Researcher: The target is an acyl carrier protein from Nocardia: MTHNRIHTSSEVTDTVLRMFGTELDTEVRPHDAISDLSAIDSVKLMRLVTDLEDHYRISLDDDAVFTVTTVGDLIDLVSTTLDSQP

The starting nanobody, numbered sequentially, is: QVQLVESGGGSVQPGESLRLSCQASGRNFDVYRMAWYRQAPGKQRELVARISWKGKLKYGDSAWGRFTISRDNTRNTVYLQMTSLNVEDTAVYYCNGEELGLRGPSGANNYWGRGTQVTVSS

This is the structural model for those sequences.
Amino acid sequence: MTHNRIHTSSEVTDTVLRMFGTELDTEVRPHDAISDLSAIDSVKLMRLVTDLEDHYRISLDDDAVFTVTTVGDLIDLVSTTLDSQP
Amino acid sequence: QVQLVESGGGSVQPGESLRLSCQASGRNFDVYRMAWYRQAPGKQRELVARISWKGKLKYGDSAWGRFTISRDNTRNTVYLQMTSLNVEDTAVYYCNGEELGLRGPSGANNYWGRGTQVTVSS
């Protein structure tokens, strides 16, 4: 099971960057401030968060989501949440 | 942009109850984290209660056990039910709305109402 997990830290990074890039039709990097992404709005961000939760079968902490500033912060939140799953 | 208008404040005696309402106008209310804050004269504004877009609740120390926050996304409204009021609950109560994930250098994802006065005196 552990060796077959698709959800390594590198794989989480790639998935988050791909989902953001697809949603916003632009290249996105971990250091990008989410608020600075020209096509972003709260509905798109809610969709991205929901899609990530569905993809990984996790529930991201609501308070933590509201503190995310960069794309990398969201990557870290997803990774941390996956690591704490039973 | 969202505009927030509080109502339901007033004067009551200790032990009584009040229900505050906050009507939001604007788009996408359901992506907002909504909260009630209060500020008594000479004190800093403090959190009373917060409700996330998924309905997760957080209460400030002064409100725990006595106050209940709720929201109705079909009416774009958030409520604060206050029970067992005492003199220390006298304050202006403010509605706050925080938009998901748009915290940039311009900082403009927090919205505040004008406040509604709650006065508890015998």

Modeller: Every structure here, and every gain, loss or tie, is computed rather than measured.

Researcher: Does R50N/K54R push the predicted affinity up or down?

Modeller: Neither, it seems, so the starting design remains the current lead. In CDR2, N50 gives up the salt bridge to target D63, while R54 keeps the one to target E53 and adds another to D62. These changes may offset each other.

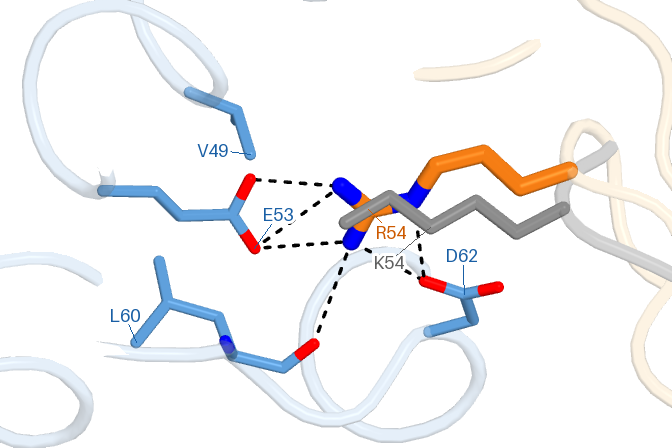
K54R beside target V49, E53, L60 and D62, with the old side chain gray, the new orange and target residues blue. Each close-up shows one of several predicted models, with close polar atoms joined by dashes; the text goes by what most predictions agree on, which may be fewer bonds.

Researcher: Is L100I expected to keep, gain or lose binding?

Modeller: Likely to keep it, and it isn't adopted. In CDR3, L100 lies against the target's hydrophobic L45, M46, V65 and F66. Isoleucine trades the first two for packing and a backbone hydrogen bond with target S42.

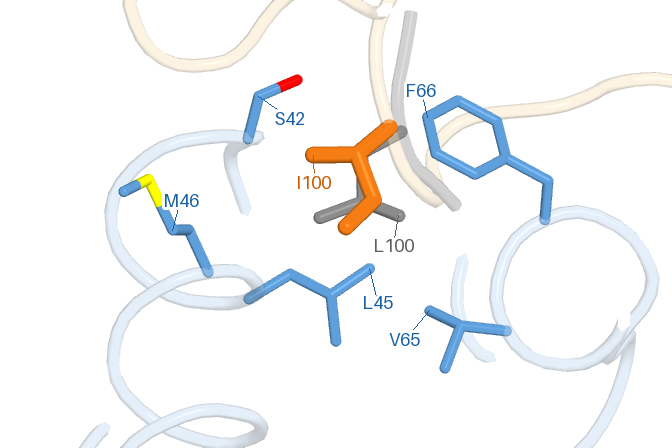
L100I with target S42, L45, M46, V65 and F66.

Researcher: Does D30S/L100D favour binding or disfavour it?

Modeller: Disfavours it in the prediction, which finds no reliable pose. D30 in CDR1 only grazes target M46 beforehand, so I suspect the charge placed against the hydrophobic patch at binder position 100, though the mutations aren't separated.

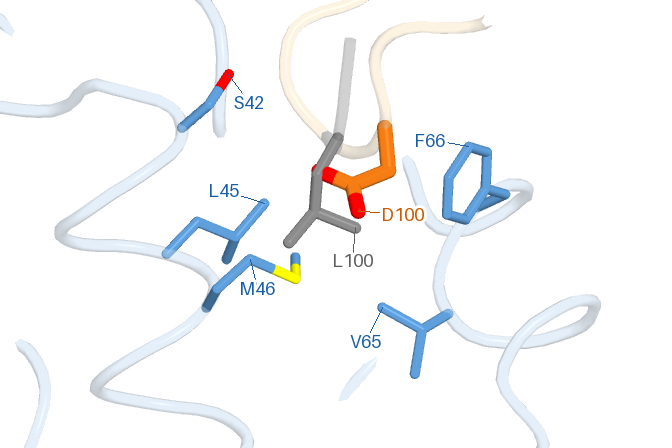
L100D with target S42, L45, M46, V65 and F66.

Researcher: Which way does K54N move the modelled affinity?

Modeller: Neither way, apparently, so it isn't kept. The salt bridge from binder position 54 to target E53 disappears, but binder K56 leaves target D61 and takes it over, which may compensate.

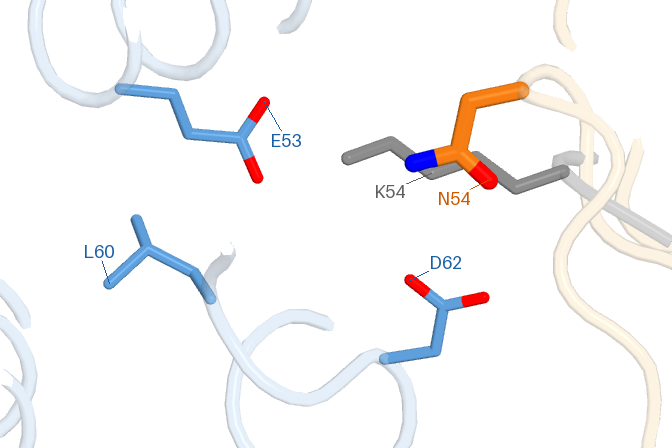
K54N with target E53, L60 and D62.

Researcher: Should S52Y/L102V keep, gain or lose binding?

Modeller: Likely to lose it, with no dependable pose. Binder S52 hydrogen-bonds to target D62, and L102 rests on the target's I40 and D41. Tyrosine may be too bulky or valine too short; this round can't say which.

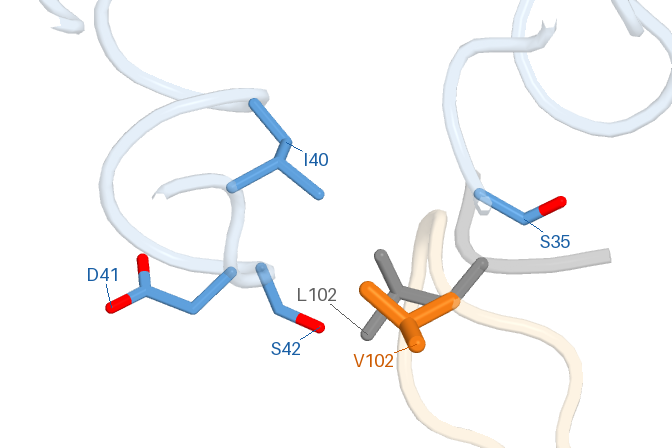
L102V with target S35, I40, D41 and S42.

Researcher: Does L102I help binding or hinder it?

Modeller: Neither, by the prediction, and the lead stands. Isoleucine lets go of target D41 but stays on I40, suggesting that the hydrophobic contact matters more.

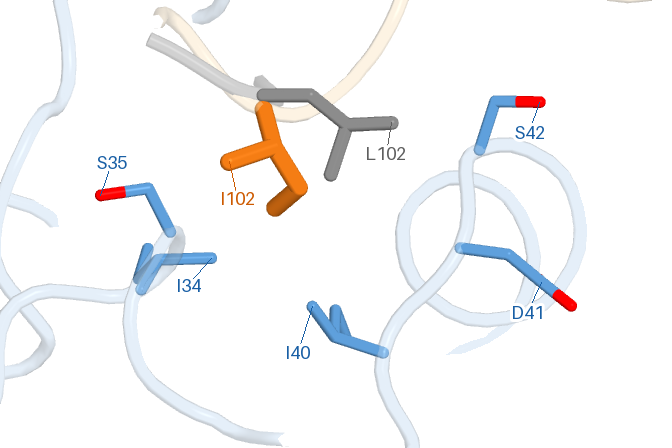
L102I with target I34, S35, I40, D41 and S42.

Researcher: Does G104K raise or lower the computed affinity?

Modeller: Neither, it seems, so glycine stays. Either residue only brushes target S35, and lysine finds no acidic partner. Binder L100 slips off target L45 without evident cost.

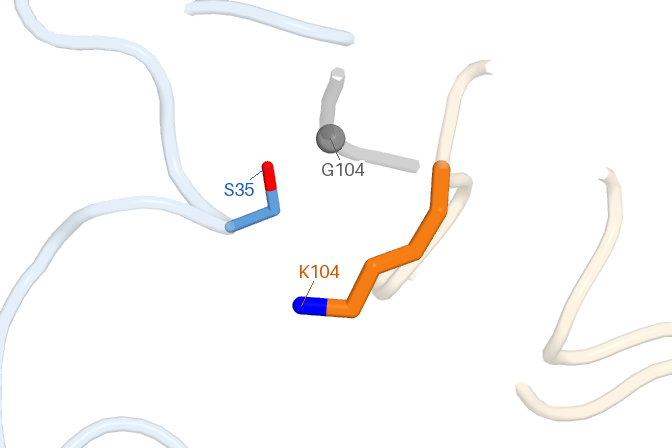
G104K beside target S35.

Researcher: What is expected of L100F: binding kept, gained or lost?

Modeller: Likely kept, with no change of lead. The ring retains leucine's hydrophobic partners and reaches target V49, while its backbone hydrogen-bonds to target S42. The extra contact brings no clear benefit.

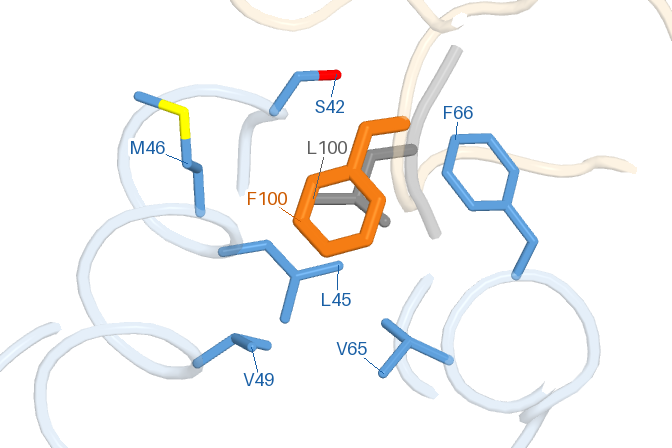
L100F with target S42, L45, M46, V49, V65 and F66.

Researcher: Does N28M/R50N favour binding?

Modeller: It is predicted to disfavour it, and the pose becomes uncertain. The mutations replace binder N28, which sits against target V43, and remove R50's salt bridge to target D63. R50N is tolerated alongside K54R, so either methionine is unsuitable or the lost charge needs compensating.

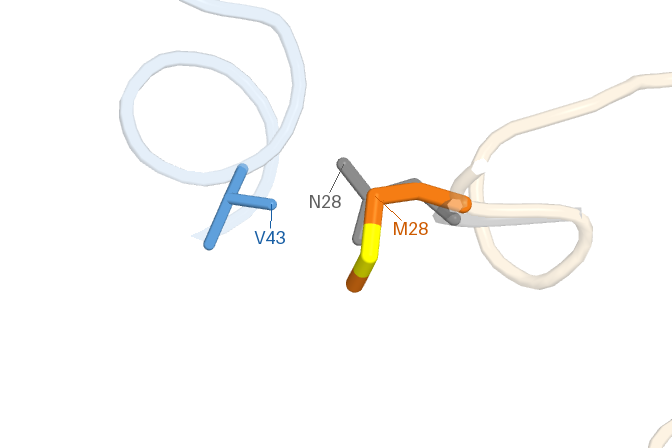
N28M beside target V43.

Researcher: Does S52N send the predicted affinity up or down?

Modeller: Up, and it becomes the current lead. Asparagine keeps serine's hydrogen bond to target D62. Elsewhere, binder K54 gains a salt bridge to target D54 and L102 reaches target S35, while binder W53 and K56 lose target V65 and D61, respectively. The longer amide may seat the binder differently, but the contacts don't clearly explain the gain.

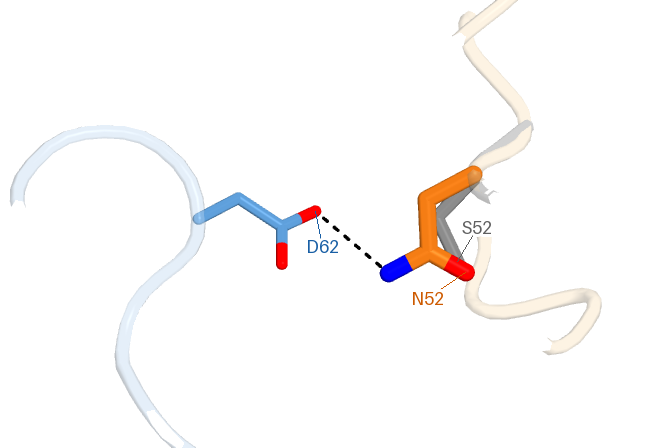
S52N beside target D62, with the old binder laid onto the new pose.

Researcher: Is K54T/P105A likely to keep, gain or lose binding?

Modeller: Likely to keep it, so the S52N lead stands. Threonine forfeits salt bridges to target E53 and D54, and alanine loses proline's faint contact with target F66 and T67. Binder position 54 again seems able to do without its charge.

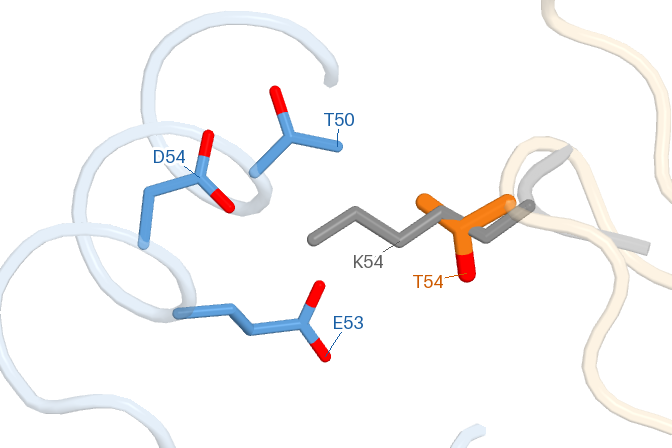
K54T with target T50, E53 and D54.

Researcher: Is R33Y favourable or unfavourable for binding?

Modeller: Strongly unfavourable in the model, leaving no trustworthy pose. R33 in CDR1 both forms a salt bridge with target D63 and lies against target F66. Tyrosine might manage the packing but cannot supply the charge, so that pairing probably anchors the interface.

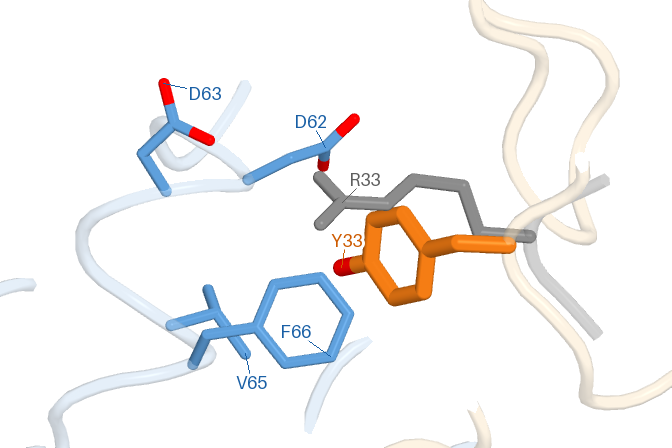
R33Y with target D62, D63, V65 and F66.

Researcher: Does E98M/E99Q move the affinity up or down?

Modeller: Up, as modelled, giving a new lead that also carries S52N. Binder positions 98 and 99 still touch target F66 and S42, respectively. Binder W53 adds target T50 and V65, and R33 adds target D62, although K54 loses its bridge to target E53. Shedding two negative charges plausibly suits this acidic target, and methionine suits an aromatic neighbour, but neither mutation can be credited alone.

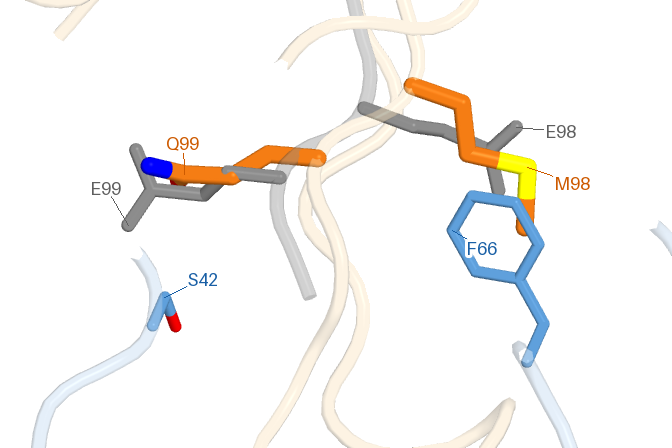
E98M/E99Q with target S42 and F66.

Researcher: Would V31F/L100F keep, gain or lose binding?

Modeller: Likely to lose it. Binder F31 adds target V43 to valine's contact with M46, and F100 keeps leucine's partners. However, binder L102, R103 and P105 come away from target L45, S35 and T67, respectively. Two larger rings may displace CDR3, although L100F alone is neutral in the starting design.

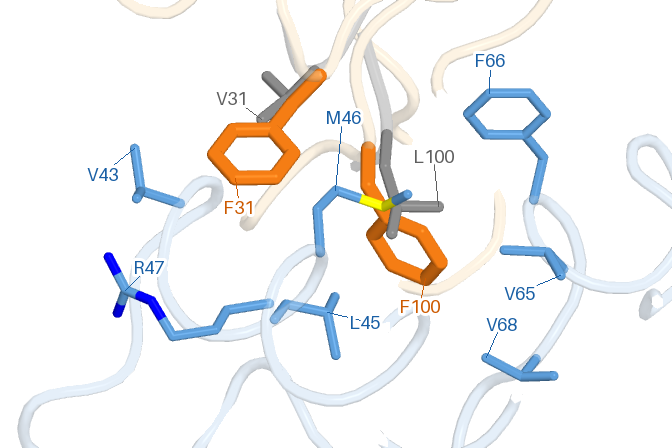
V31F/L100F with target V43, L45, M46, R47, V65, F66 and V68.

Researcher: Does L102Y/G104S work for binding or against it?

Modeller: Against it, the prediction says. In the current lead, binder L102 touches target S35, I40, D41 and L45, and tyrosine misses L45. Serine loses glycine's light contact with target F66 through T69, and binder R103 and P105 also lose contacts. Either mutation could be distorting the loop.

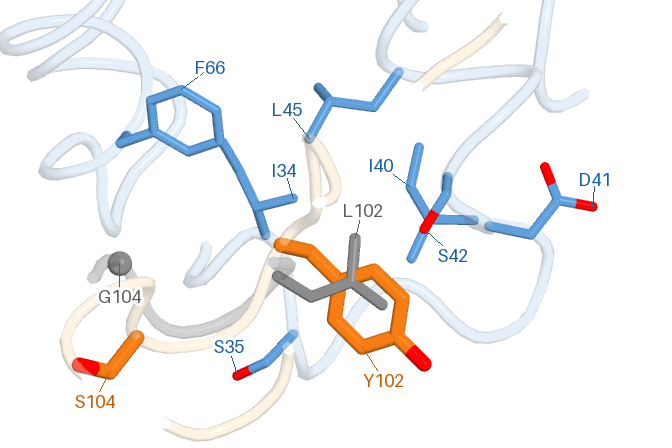
L102Y/G104S with target I34, S35, I40, D41, S42, L45 and F66.

Researcher: Does L102T take the computed affinity up or down?

Modeller: Down. Threonine makes a backbone hydrogen bond with target S35 but no longer packs against S35 or L45. Binder R33 also loses a salt bridge to target D62, and W53 leaves target V65. Given the earlier tolerance of isoleucine, this position seems to need a sizeable hydrophobic side chain.

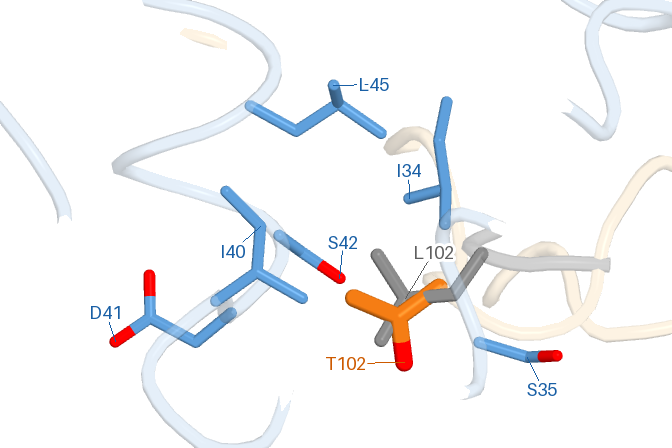
L102T with target I34, S35, I40, D41, S42 and L45.

Researcher: Is L57P/L100I expected to keep, gain or lose binding?

Modeller: Likely to gain it, and both mutations join the lead. Binder I100 retains all of leucine's contacts and adds packing against target S42. Neither leucine nor proline at binder position 57 steadily touches the target, though proline might stiffen CDR2. Since L100I alone is neutral in the starting design, the source of the gain is unclear.

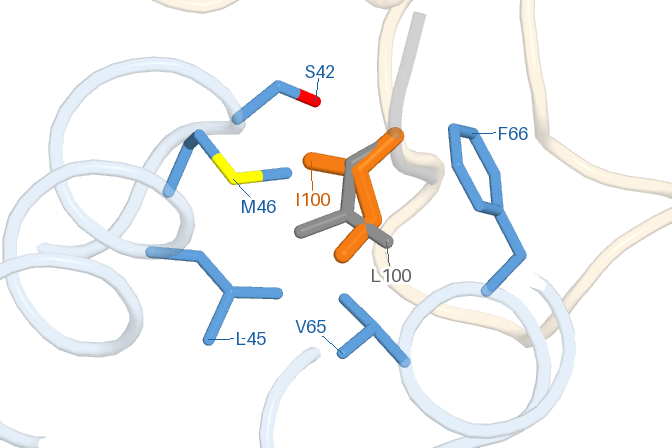
L100I with target S42, L45, M46, V65 and F66.

Researcher: Does D30R/I100F favour binding or disfavour it?

Modeller: Strongly disfavours it in the prediction. Binder D30 forms a salt bridge with target R47 in the current lead, and arginine replaces that with a like charge. Binder N28 and V31 lose R47 too, and N52 loses its hydrogen bond to target D62. F100 trades packing on target S42 for V49. New salt bridges from binder K54 and K58 don't make up the difference. Charge reversal is my main suspect, but it isn't isolated.

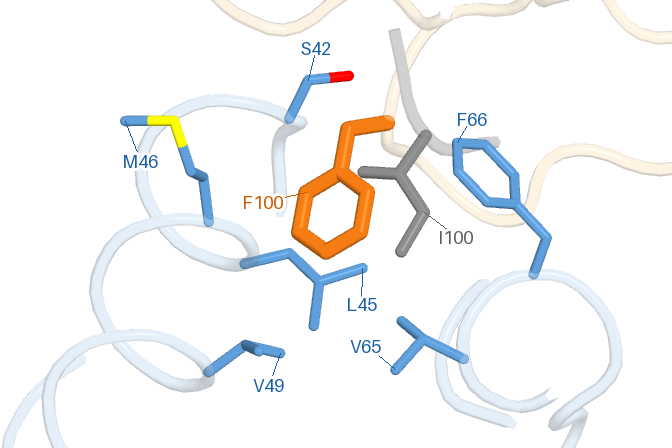
I100F with target S42, L45, M46, V49, V65 and F66.

Researcher: Which design comes out best overall?

Modeller: The one carrying S52N/L57P/E98M/E99Q/L100I, which is predicted to bind far better than the start, with a confidently modelled interface: QVQLVESGGGSVQPGESLRLSCQASGRNFDVYRMAWYRQAPGKQRELVARINWKGKPKYGDSAWGRFTISRDNTRNTVYLQMTSLNVEDTAVYYCNGMQIGLRGPSGANNYWGRGTQVTVSS

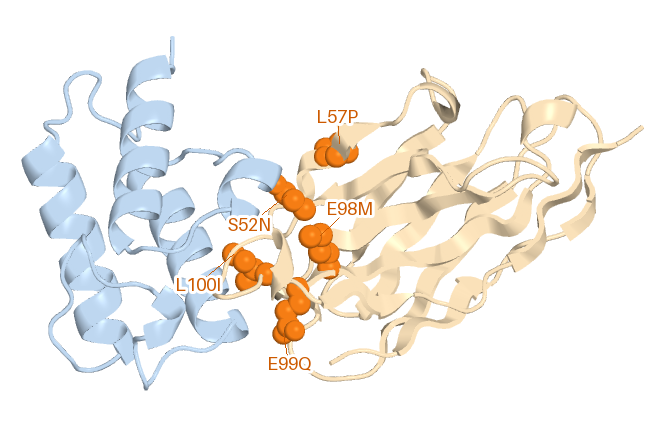
The final complex, target pale blue and binder pale orange, with side chains that differ from the start as orange spheres.

Researcher: What does this target want from a binder?

Modeller: The predictions favour hydrophobic cover for the target's L45, M46, V65 and F66, supplied by binder W53 and I100, with M98 on F66 and L102 reaching across to I40. Around that patch, they favour matched polar partners: binder R33, supported by R50, for target D62 and D63, N52 to hydrogen-bond with D62, and D30 facing target R47. Neutral residues at binder positions 98 and 99 fare better, as a pair, than glutamates, while position 54 is forgiving.

The clearest things to avoid are replacing binder R33 with tyrosine and putting a small polar residue at 102. With less certainty, because they come from paired mutations, the predictions also disfavour negative charge at binder position 100, positive charge at 30, and extra aromatic bulk at 31, 52 or 102.